# Side-chain swaps in a nanobody against a Mur ligase domain

An aspartate lies just past a lysine, an isoleucine and a valine in one loop of this target, putting opposite charges at the two ends of a short hydrophobic stretch. The target is a Mur ligase N-terminal catalytic domain-containing protein from the Terrabacteria group, possibly just one domain of it. All structures and binding outcomes here were computed, and none was measured.

Target sequence: MTYYFIGIKGSGMSSLAQIMHGLGYDVMGSDKNEHFFTEVELIKKGIKIVDFNADNIKENMIIVQGNAFNDDQKKW

Starting nanobody (VHH): QVQLVESGGGLVQAGGSLRLSCAASGFTSSYSYMHWYRQAPGKEREWVAAIDLKGKNTHYADSVKGRFTISRDNAKNTVYLQMNSLKPEDTAVYYCNVWNNRAKYPQSDYWGQGTQVTVSA

Computed backbone of the complex, before any changes:
């Protein structure tokens, strides 16, 4: 089972992803392909960061989504 | 398919230097970072360094910061790891790795075969 964070580099999302990873959960997420400072700790922990793509979503995933992506629809 | 080939490993005395290469083929703009990992005998694989697609952003594990430098040659699709001031604890097999940002399939995590680095006291 994988926790999939949409917008994983967001400050709240990145913090939660790191906590979940530290607890032993499988964690990954999507974000823009541009540098943002929050990615540093994610990379060091081996947390995968992928581009937004609906094809990243698999059956055994729990989707975690922040309010910043609610307005517009299909960023995955 | 992405293929990754590491080279440049060898035997070196403590304090010495080596330069590792990771040549990539089949590489597309679908990848955010190329990573180096290492695995010493009997230990778990550990992350060492990463560089983004454009070569602008680099990141290092604390244990190698200041000694190792990651760089890339975009024309050759090759990433380098310059390892200076080598210590016996740097002895490991070094692997390069990418994750496909357009991961249609979970197994799109690609690894090279590894290159052995041995640092003698």
């Amino acid at each position: 089972m994988t926790y999939y964070f949409i917008g994983i580099k967001g400050s709240g999302m990145s913090s939660l992803a790191q906590i979940m990873h530290g607890l032993g959960y499988d964690v990954m997420g999507s974000d823009k392909n541009e540098h943002f400072f929050t990615e540093v700790e994610l990379i060091k922990k081996g947390i995968k960061i992928v581009d937004f793509n609906a094809d990243n979503i698999k059956e055994n995933m729990i989707i975690v989504q922040g309010n910043a992506f609610n307005d517009d629809q299909k960023k995955w | 398919q992405v293929q990754l080939v590491e080279s440049g490993g060898g035997l070196v005395q403590a304090g010495g230097s080596l330069r590792l290469s990771c040549a990539a083929s089949g590489f597309t703009s679908s990848y955010s970072y190329m990573h180096w990992y290492r695995q010493a005998p009997g230990k778990e694989r550990e992350w060492v360094a990463a560089i983004d697609l454009k070569g602008k952003n680099t990141h290092y594990a604390d244990s190698v910061k200041g000694r190792f430098t990651i760089s890339r040659d975009n024309a050759k699709n090759t990433v380098y790891l310059q390892m200076n001031s080598l210590k016996p604890e740097d002895t490991a097999v070094y692997y390069c790795n990418v994750w496909n940002n357009r991961a249609k399939y979970p197994q799109s995590d690609y690894w090279g075969q590894g290159t052995q680095v041995t640092v003698s006291a």

Numbering runs sequentially along each chain, with no antibody scheme. Every swap was made in the nanobody and compared with the reference, the best design up to that point. The first reference was the starting sequence, which could not be placed reliably on the target.

## D109L

The first design replaced Asp109 in CDR3, which had no assignable partner yet, with leucine. It underperformed in silico. The placement remained uncertain, so contacts could not explain why.

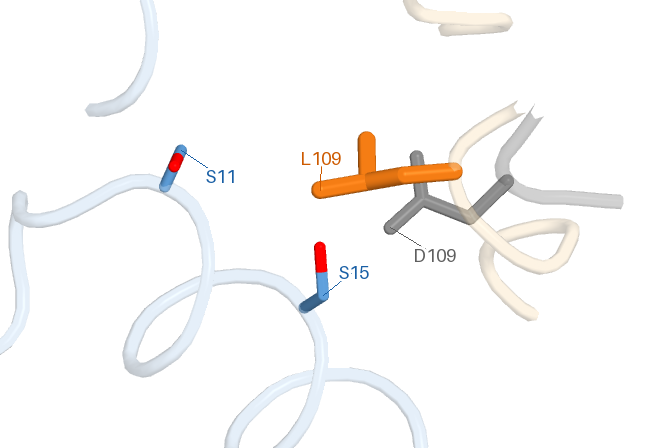
D109L near target Ser11 and Ser15, with the old binder laid onto the new pose, the old side chain gray, the new one orange and target residues blue. Here and below, any dashes link polar atoms that lie close in one sampled model; the discussion ignores those that don't recur across predictions.

## N101R

Asn101, also in CDR3 and without defined contacts, became arginine. This was predicted to improve binding, and the design became the reference.

A credible complex emerged. Arg101 formed a salt bridge and a backbone-to-backbone hydrogen bond with target Asp51, and lay against the target's Asn33, Val50 and Asp51. It also hydrogen-bonded to Asn33 and the backbones of target Asp31, Lys32 and Ile49. A long, positive side chain with several donors probably suited this cluster of acceptors.

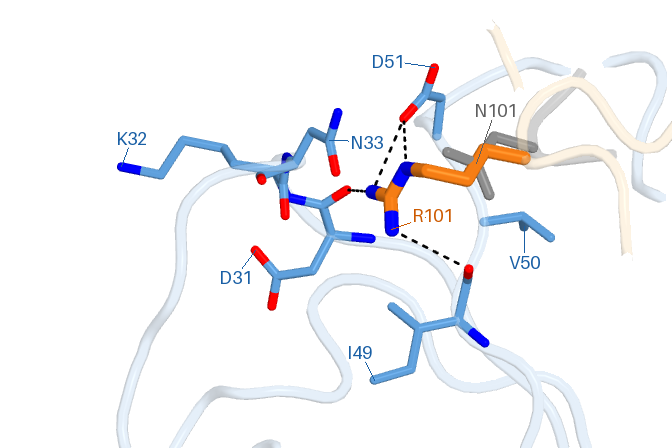
N101R with target Asp31, Lys32, Asn33, Ile49, Val50 and Asp51.

## D109G

Asp109, now grazing target Lys48, was cut back to glycine. The calculation disfavored the swap, and the pose became unreliable. Lost charge attraction or a more flexible CDR3 could have been responsible.

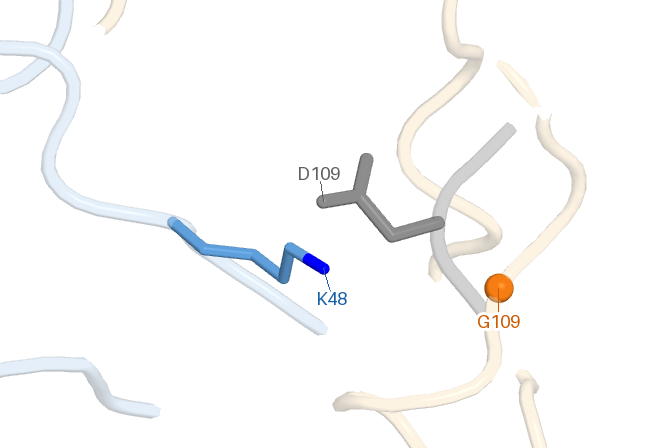
D109G with target Lys48.

## A103S

Ala103 in CDR3 only brushed target Asn56. Serine there left predicted binding about the same, and the reference stood. Ser103 skimmed the target's Asp55 and Asn56, its hydroxyl apparently finding no firm partner.

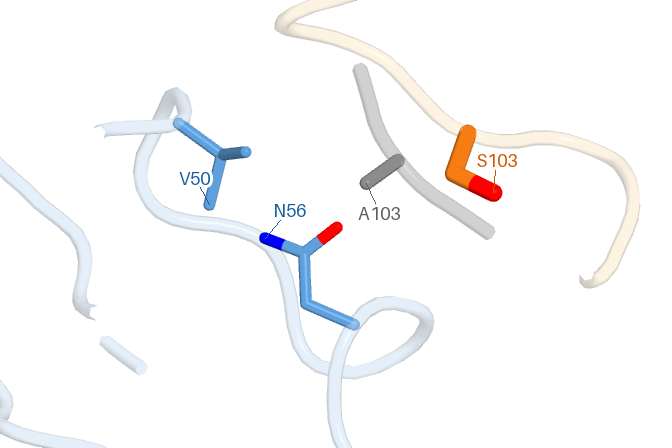
A103S with target Val50 and Asn56.

## R102K

Lysine replaced CDR3's Arg102, which had marginal contact with target Asp51. The design performed on a par with the reference in silico and was not kept. Lys102 preserved both the charge and the faint contact, while the nanobody's Trp99 picked up packing against target Ile49 to no evident benefit.

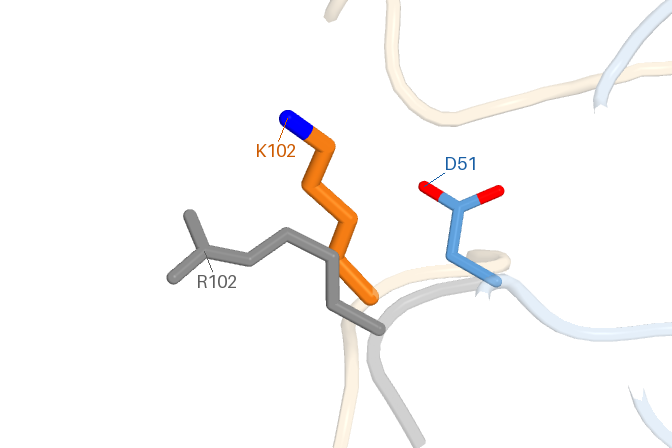
R102K with target Asp51.

## W99Y

Trp99 in CDR3, which rested against target Lys48, was exchanged for tyrosine. The swap was predicted to boost binding greatly and joined N101R in the reference.

Tyr99 packed against the target's Lys48 and Ile49 and hydrogen-bonded to the Ile49 backbone. In the same CDR, Gln107 gained packing with target Val50 and a hydrogen bond to target Asn56, though Lys104 left target Asp55. The smaller ring and its hydroxyl seemed to seat CDR3 better along the target loop.

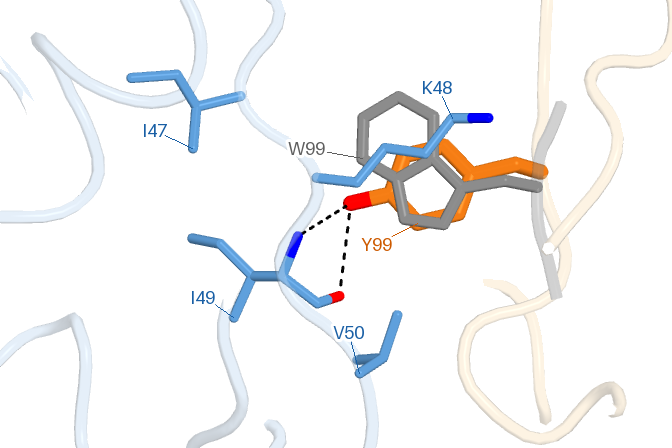
W99Y with target Ile47, Lys48, Ile49 and Val50.

## A103Y

Ala103, still only grazing target Asn56, was enlarged to tyrosine. This design underperformed the reference in silico.

Tyr103 lay against the target's Met28, Val50 and Asn56, with a backbone hydrogen bond to Asn56. However, the nanobody's Tyr105 lost target Met28 and Lys58, and Arg102 lost its salt bridge to target Asp51. The new ring probably competed with Tyr105 for the same surface.

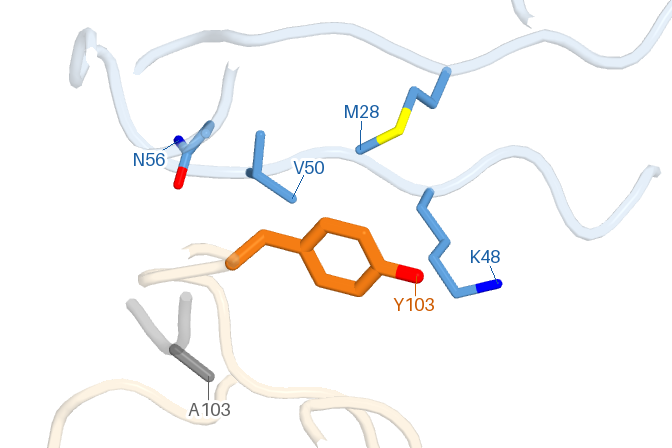
A103Y with target Met28, Lys48, Val50 and Asn56.

## R102Y

In the current reference, Arg102 formed a salt bridge with target Asp51. Changing it to tyrosine was predicted to impair binding severely.

Tyr102 leaned on Asp51 but could not pair with its charge. Nanobody Tyr105 also lost target Met28 and Met61, and Gln107 its backbone bond to target Lys48. Together with the earlier tolerance of lysine, this suggested a need for positive charge.

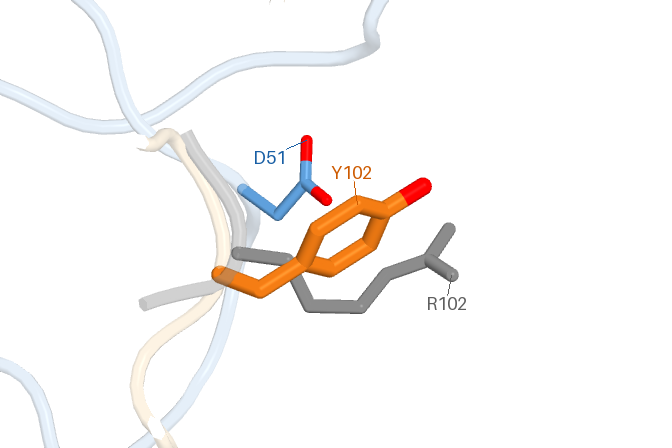
R102Y with target Asp51.

## Y105Q

Tyr105 in CDR3 covered the target's Met28, Lys58 and Met61. The calculation disfavored glutamine in its place.

Gln105 made no lasting contact. The nanobody's Ala103 settled against target Asp55 and Asn56, but Arg102 lost its salt bridge and Gln107 its hold on target Lys48 and Val50. A flexible amide was presumably a poor substitute for a ring against two methionines.

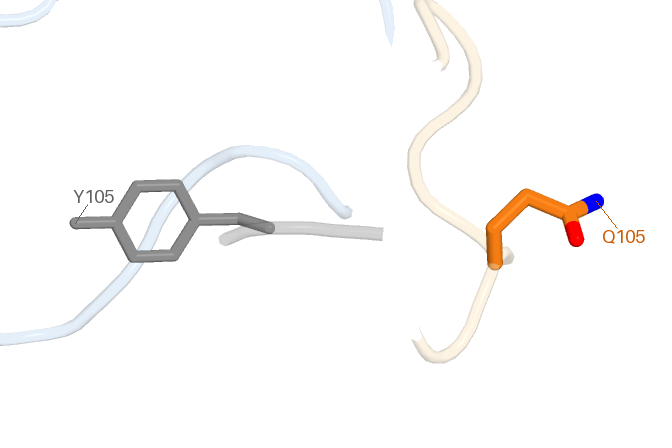
Y105Q, with the old binder laid onto the new pose and no target residue close enough to draw.

## Y105F

The same Tyr105, on target Met28, Lys58 and Met61, next became phenylalanine. This was predicted to diminish binding.

Phe105 did not stay on the target, and the nanobody's Gln107 lost its contacts with target Lys48, Val50 and Asn56. A ring alone was apparently insufficient, although no hydrogen bond from the tyrosine hydroxyl was seen that would explain the difference.

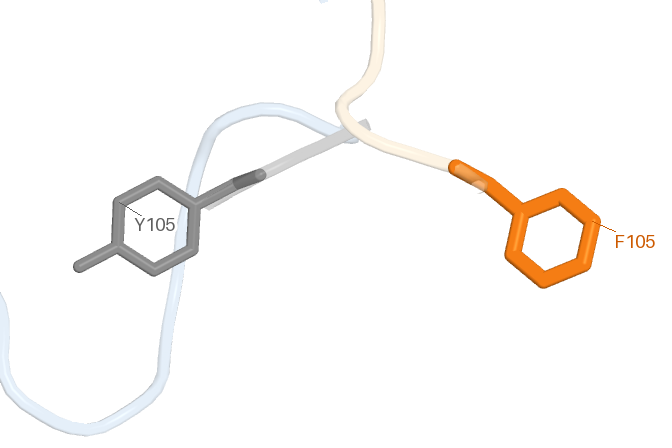
Y105F, with the old binder laid onto the new pose and no target residue near enough to show.

## Y99V

Valine replaced Tyr99, which packed against target Lys48 and Ile49 and bonded to the Ile49 backbone. The design underperformed badly in silico.

Val99 kept only Lys48, probably being too short to reach Ile49 and lacking a side-chain donor. The nanobody's Tyr105 also parted from target Lys58, and Gln107 from target Lys48 and Val50.

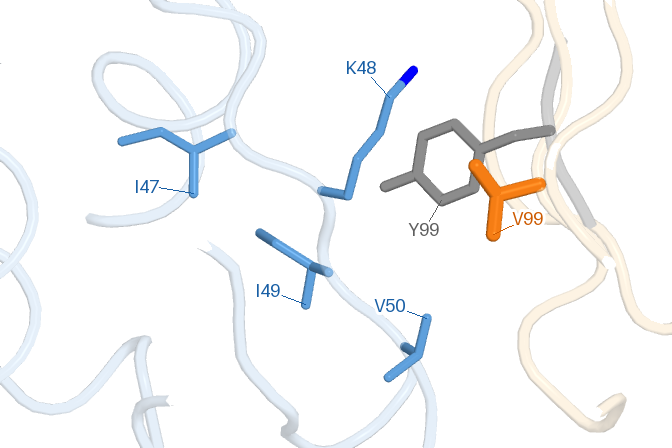
Y99V with target Ile47, Lys48, Ile49 and Val50.

## R101I

Arg101 engaged target Asp51 by charge and backbone, packed against Asn33 and Val50, and bonded to the Asp31 and Lys32 backbones. Isoleucine there was strongly disfavored by the calculation. No dependable complex remained, plausibly because a branched hydrocarbon could supply neither the charge nor the side-chain hydrogen bonds.

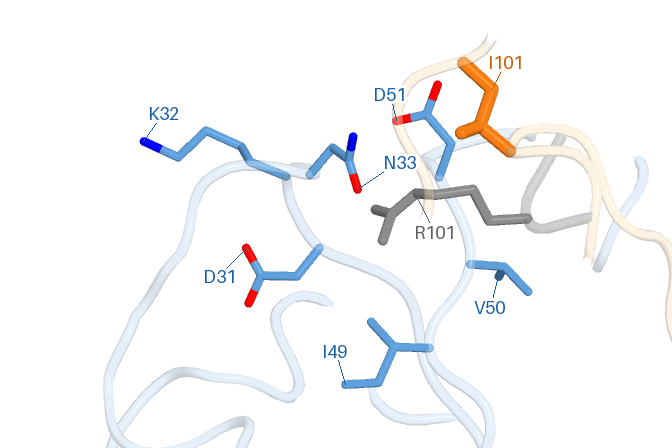
R101I with target Asp31, Lys32, Asn33, Ile49, Val50 and Asp51.

## Q107M

Gln107 in CDR3 made a backbone hydrogen bond to target Lys48, lay against Val50 and hydrogen-bonded to Asn56. Swapping it for methionine was predicted to impair binding.

Met107 packed against Lys48 and Val50 but made neither hydrogen bond. A new salt bridge and packing between nanobody Lys104 and target Asp55 did not compensate, suggesting that the amide mattered.

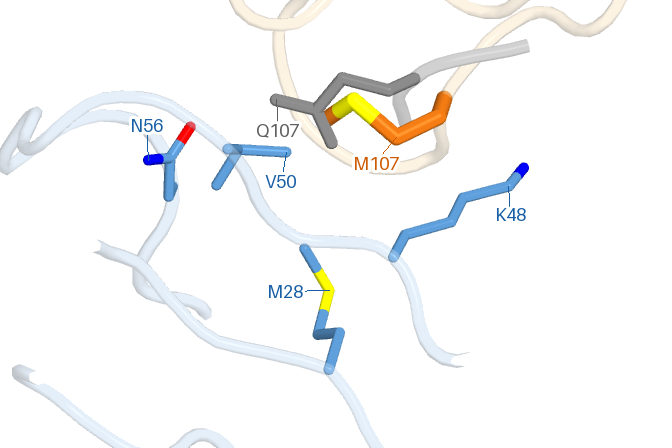
Q107M with target Met28, Lys48, Val50 and Asn56.

## D109L with N101R/W99Y in place

Leucine was tried again at Asp109, which by now formed a salt bridge with target Lys48. Predicted binding diminished sharply, and the nanobody could no longer be positioned with confidence. As with glycine, removing the carboxylate probably released this end of CDR3.

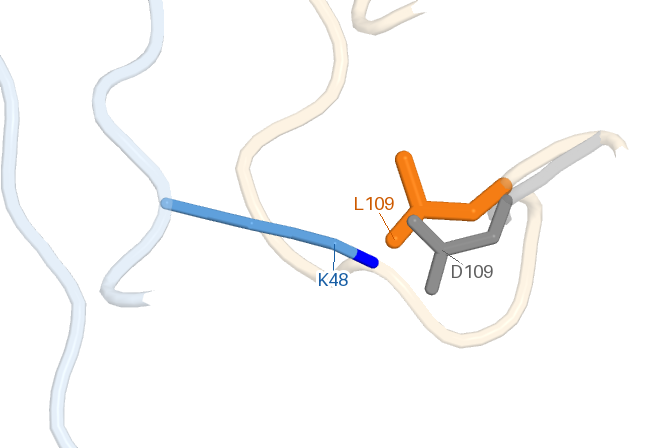
D109L with target Lys48, the variant laid onto the earlier design's pose.

## R101Y

Tyrosine took the place of Arg101, with its salt bridge to target Asp51 and its contacts at Asp31, Lys32, Asn33 and Val50. The design fell far below the reference in silico, and its placement was uncertain. Bulk and a single hydroxyl apparently could not replace the charged guanidinium.

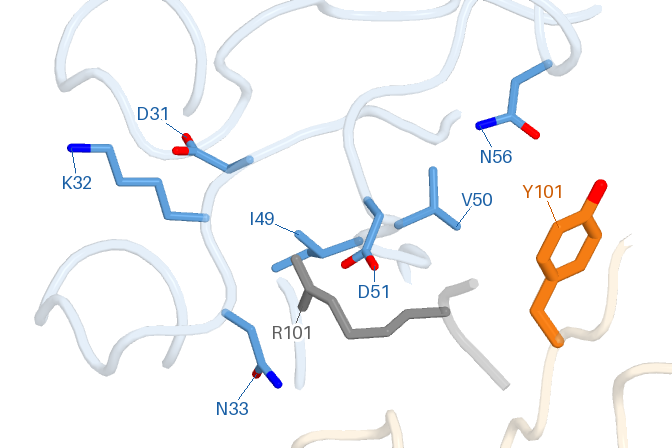
R101Y with target Asp31, Lys32, Asn33, Ile49, Val50, Asp51 and Asn56, the variant laid onto the earlier design's pose.

## Y33F

Tyr33 in CDR1 packed against Glu39 and Ile43 on a target helix and hydrogen-bonded to Glu39. The calculation strongly disfavored phenylalanine there.

Phe33 retained only Ile43. The nanobody's Asn57 also lost target His35, and Gln107 lost target Lys48 and Val50. The bond to Glu39 likely helped orient the whole binder.

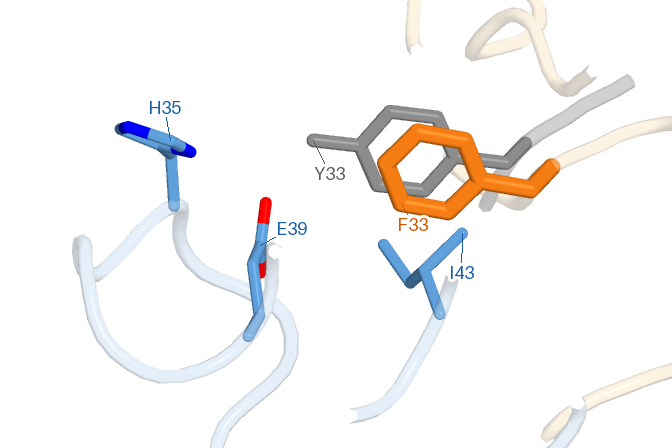
Y33F with target His35, Glu39 and Ile43.

## Y33H

Tyr33, with the same hold on target Glu39 and Ile43, was changed to histidine. This design outperformed the reference in silico and replaced it.

His33 kept the Glu39 hydrogen bond and the Ile43 packing, consistent with a need for a ring that can donate a hydrogen bond. Nanobody Arg102 gained packing on target Asp51, while Arg101 lost its bonds to the target's Asp31 and Lys32 backbones. These shifts did not clearly explain the advantage over tyrosine.

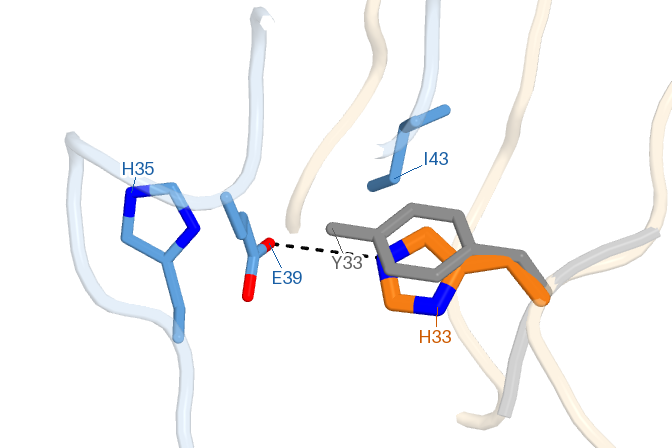
Y33H with target His35, Glu39 and Ile43.

## Y99E

Glutamate replaced Tyr99, still lying against target Lys48 and Ile49 and bonded to the latter's backbone. The swap was predicted to impair binding heavily, and no reliable pose survived. Despite the nearby lysine, a carboxylate probably could replace neither the ring's packing nor its hydroxyl donor.

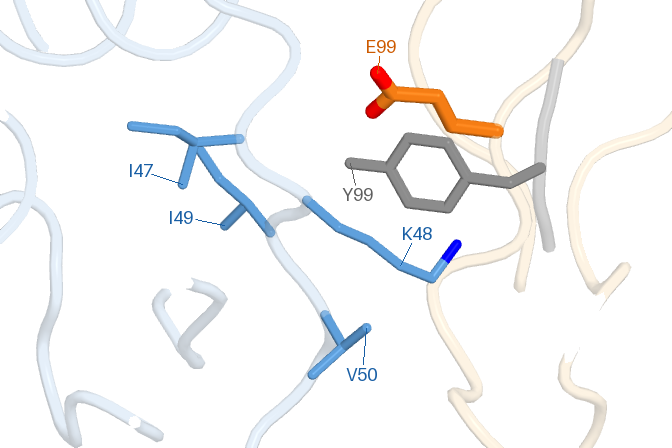
Y99E with target Ile47, Lys48, Ile49 and Val50.

## What the predictions favor on this target

The best design was Y33H/W99Y/N101R, which far outperformed the start in silico and had a confidently modelled interface.

Final sequence: QVQLVESGGGLVQAGGSLRLSCAASGFTSSYSHMHWYRQAPGKEREWVAAIDLKGKNTHYADSVKGRFTISRDNAKNTVYLQMNSLKPEDTAVYYCNVYNRRAKYPQSDYWGQGTQVTVSA

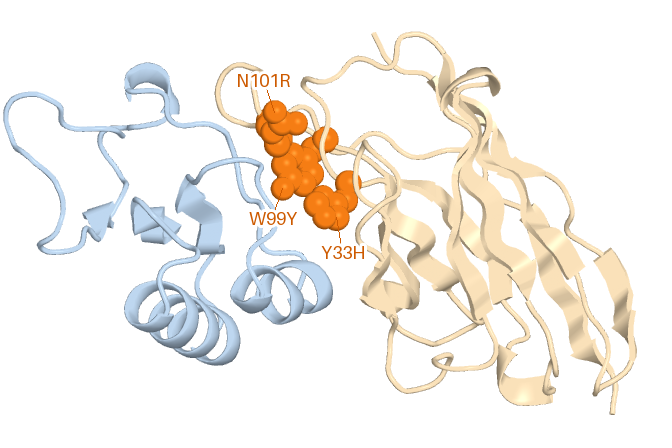
The whole final complex, with the target pale blue, the binder pale orange and side chains that differ from the start as orange spheres.

The predictions favored a CDR3 laid along the target loop from Lys48 to Asp51, with complementary charges at both ends: Asp109 for Lys48, and Arg101 plus a positive residue at 102 for Asp51. They also favored tyrosine at 99 to reach the target's Ile49 backbone, glutamine at 107 for target Val50 and Asn56, and tyrosine at 105 over target Met28, Lys58 and Met61.

On the target helix, Glu39 called for a hydrogen-bonding ring at nanobody position 33, preferably histidine. The nanobody's His35, Trp47, His59 and Asp62 also met this helix, across Val40, Ile43 and Lys44, but were never varied.

The calculations argued against removing the charges at nanobody positions 101, 102 and 109, placing a short or acidic residue at 99, or crowding position 103 with a large ring. They also disfavored trading polar groups for plain hydrophobic ones at 33, 105 and 107, even in swaps as small as tyrosine to phenylalanine.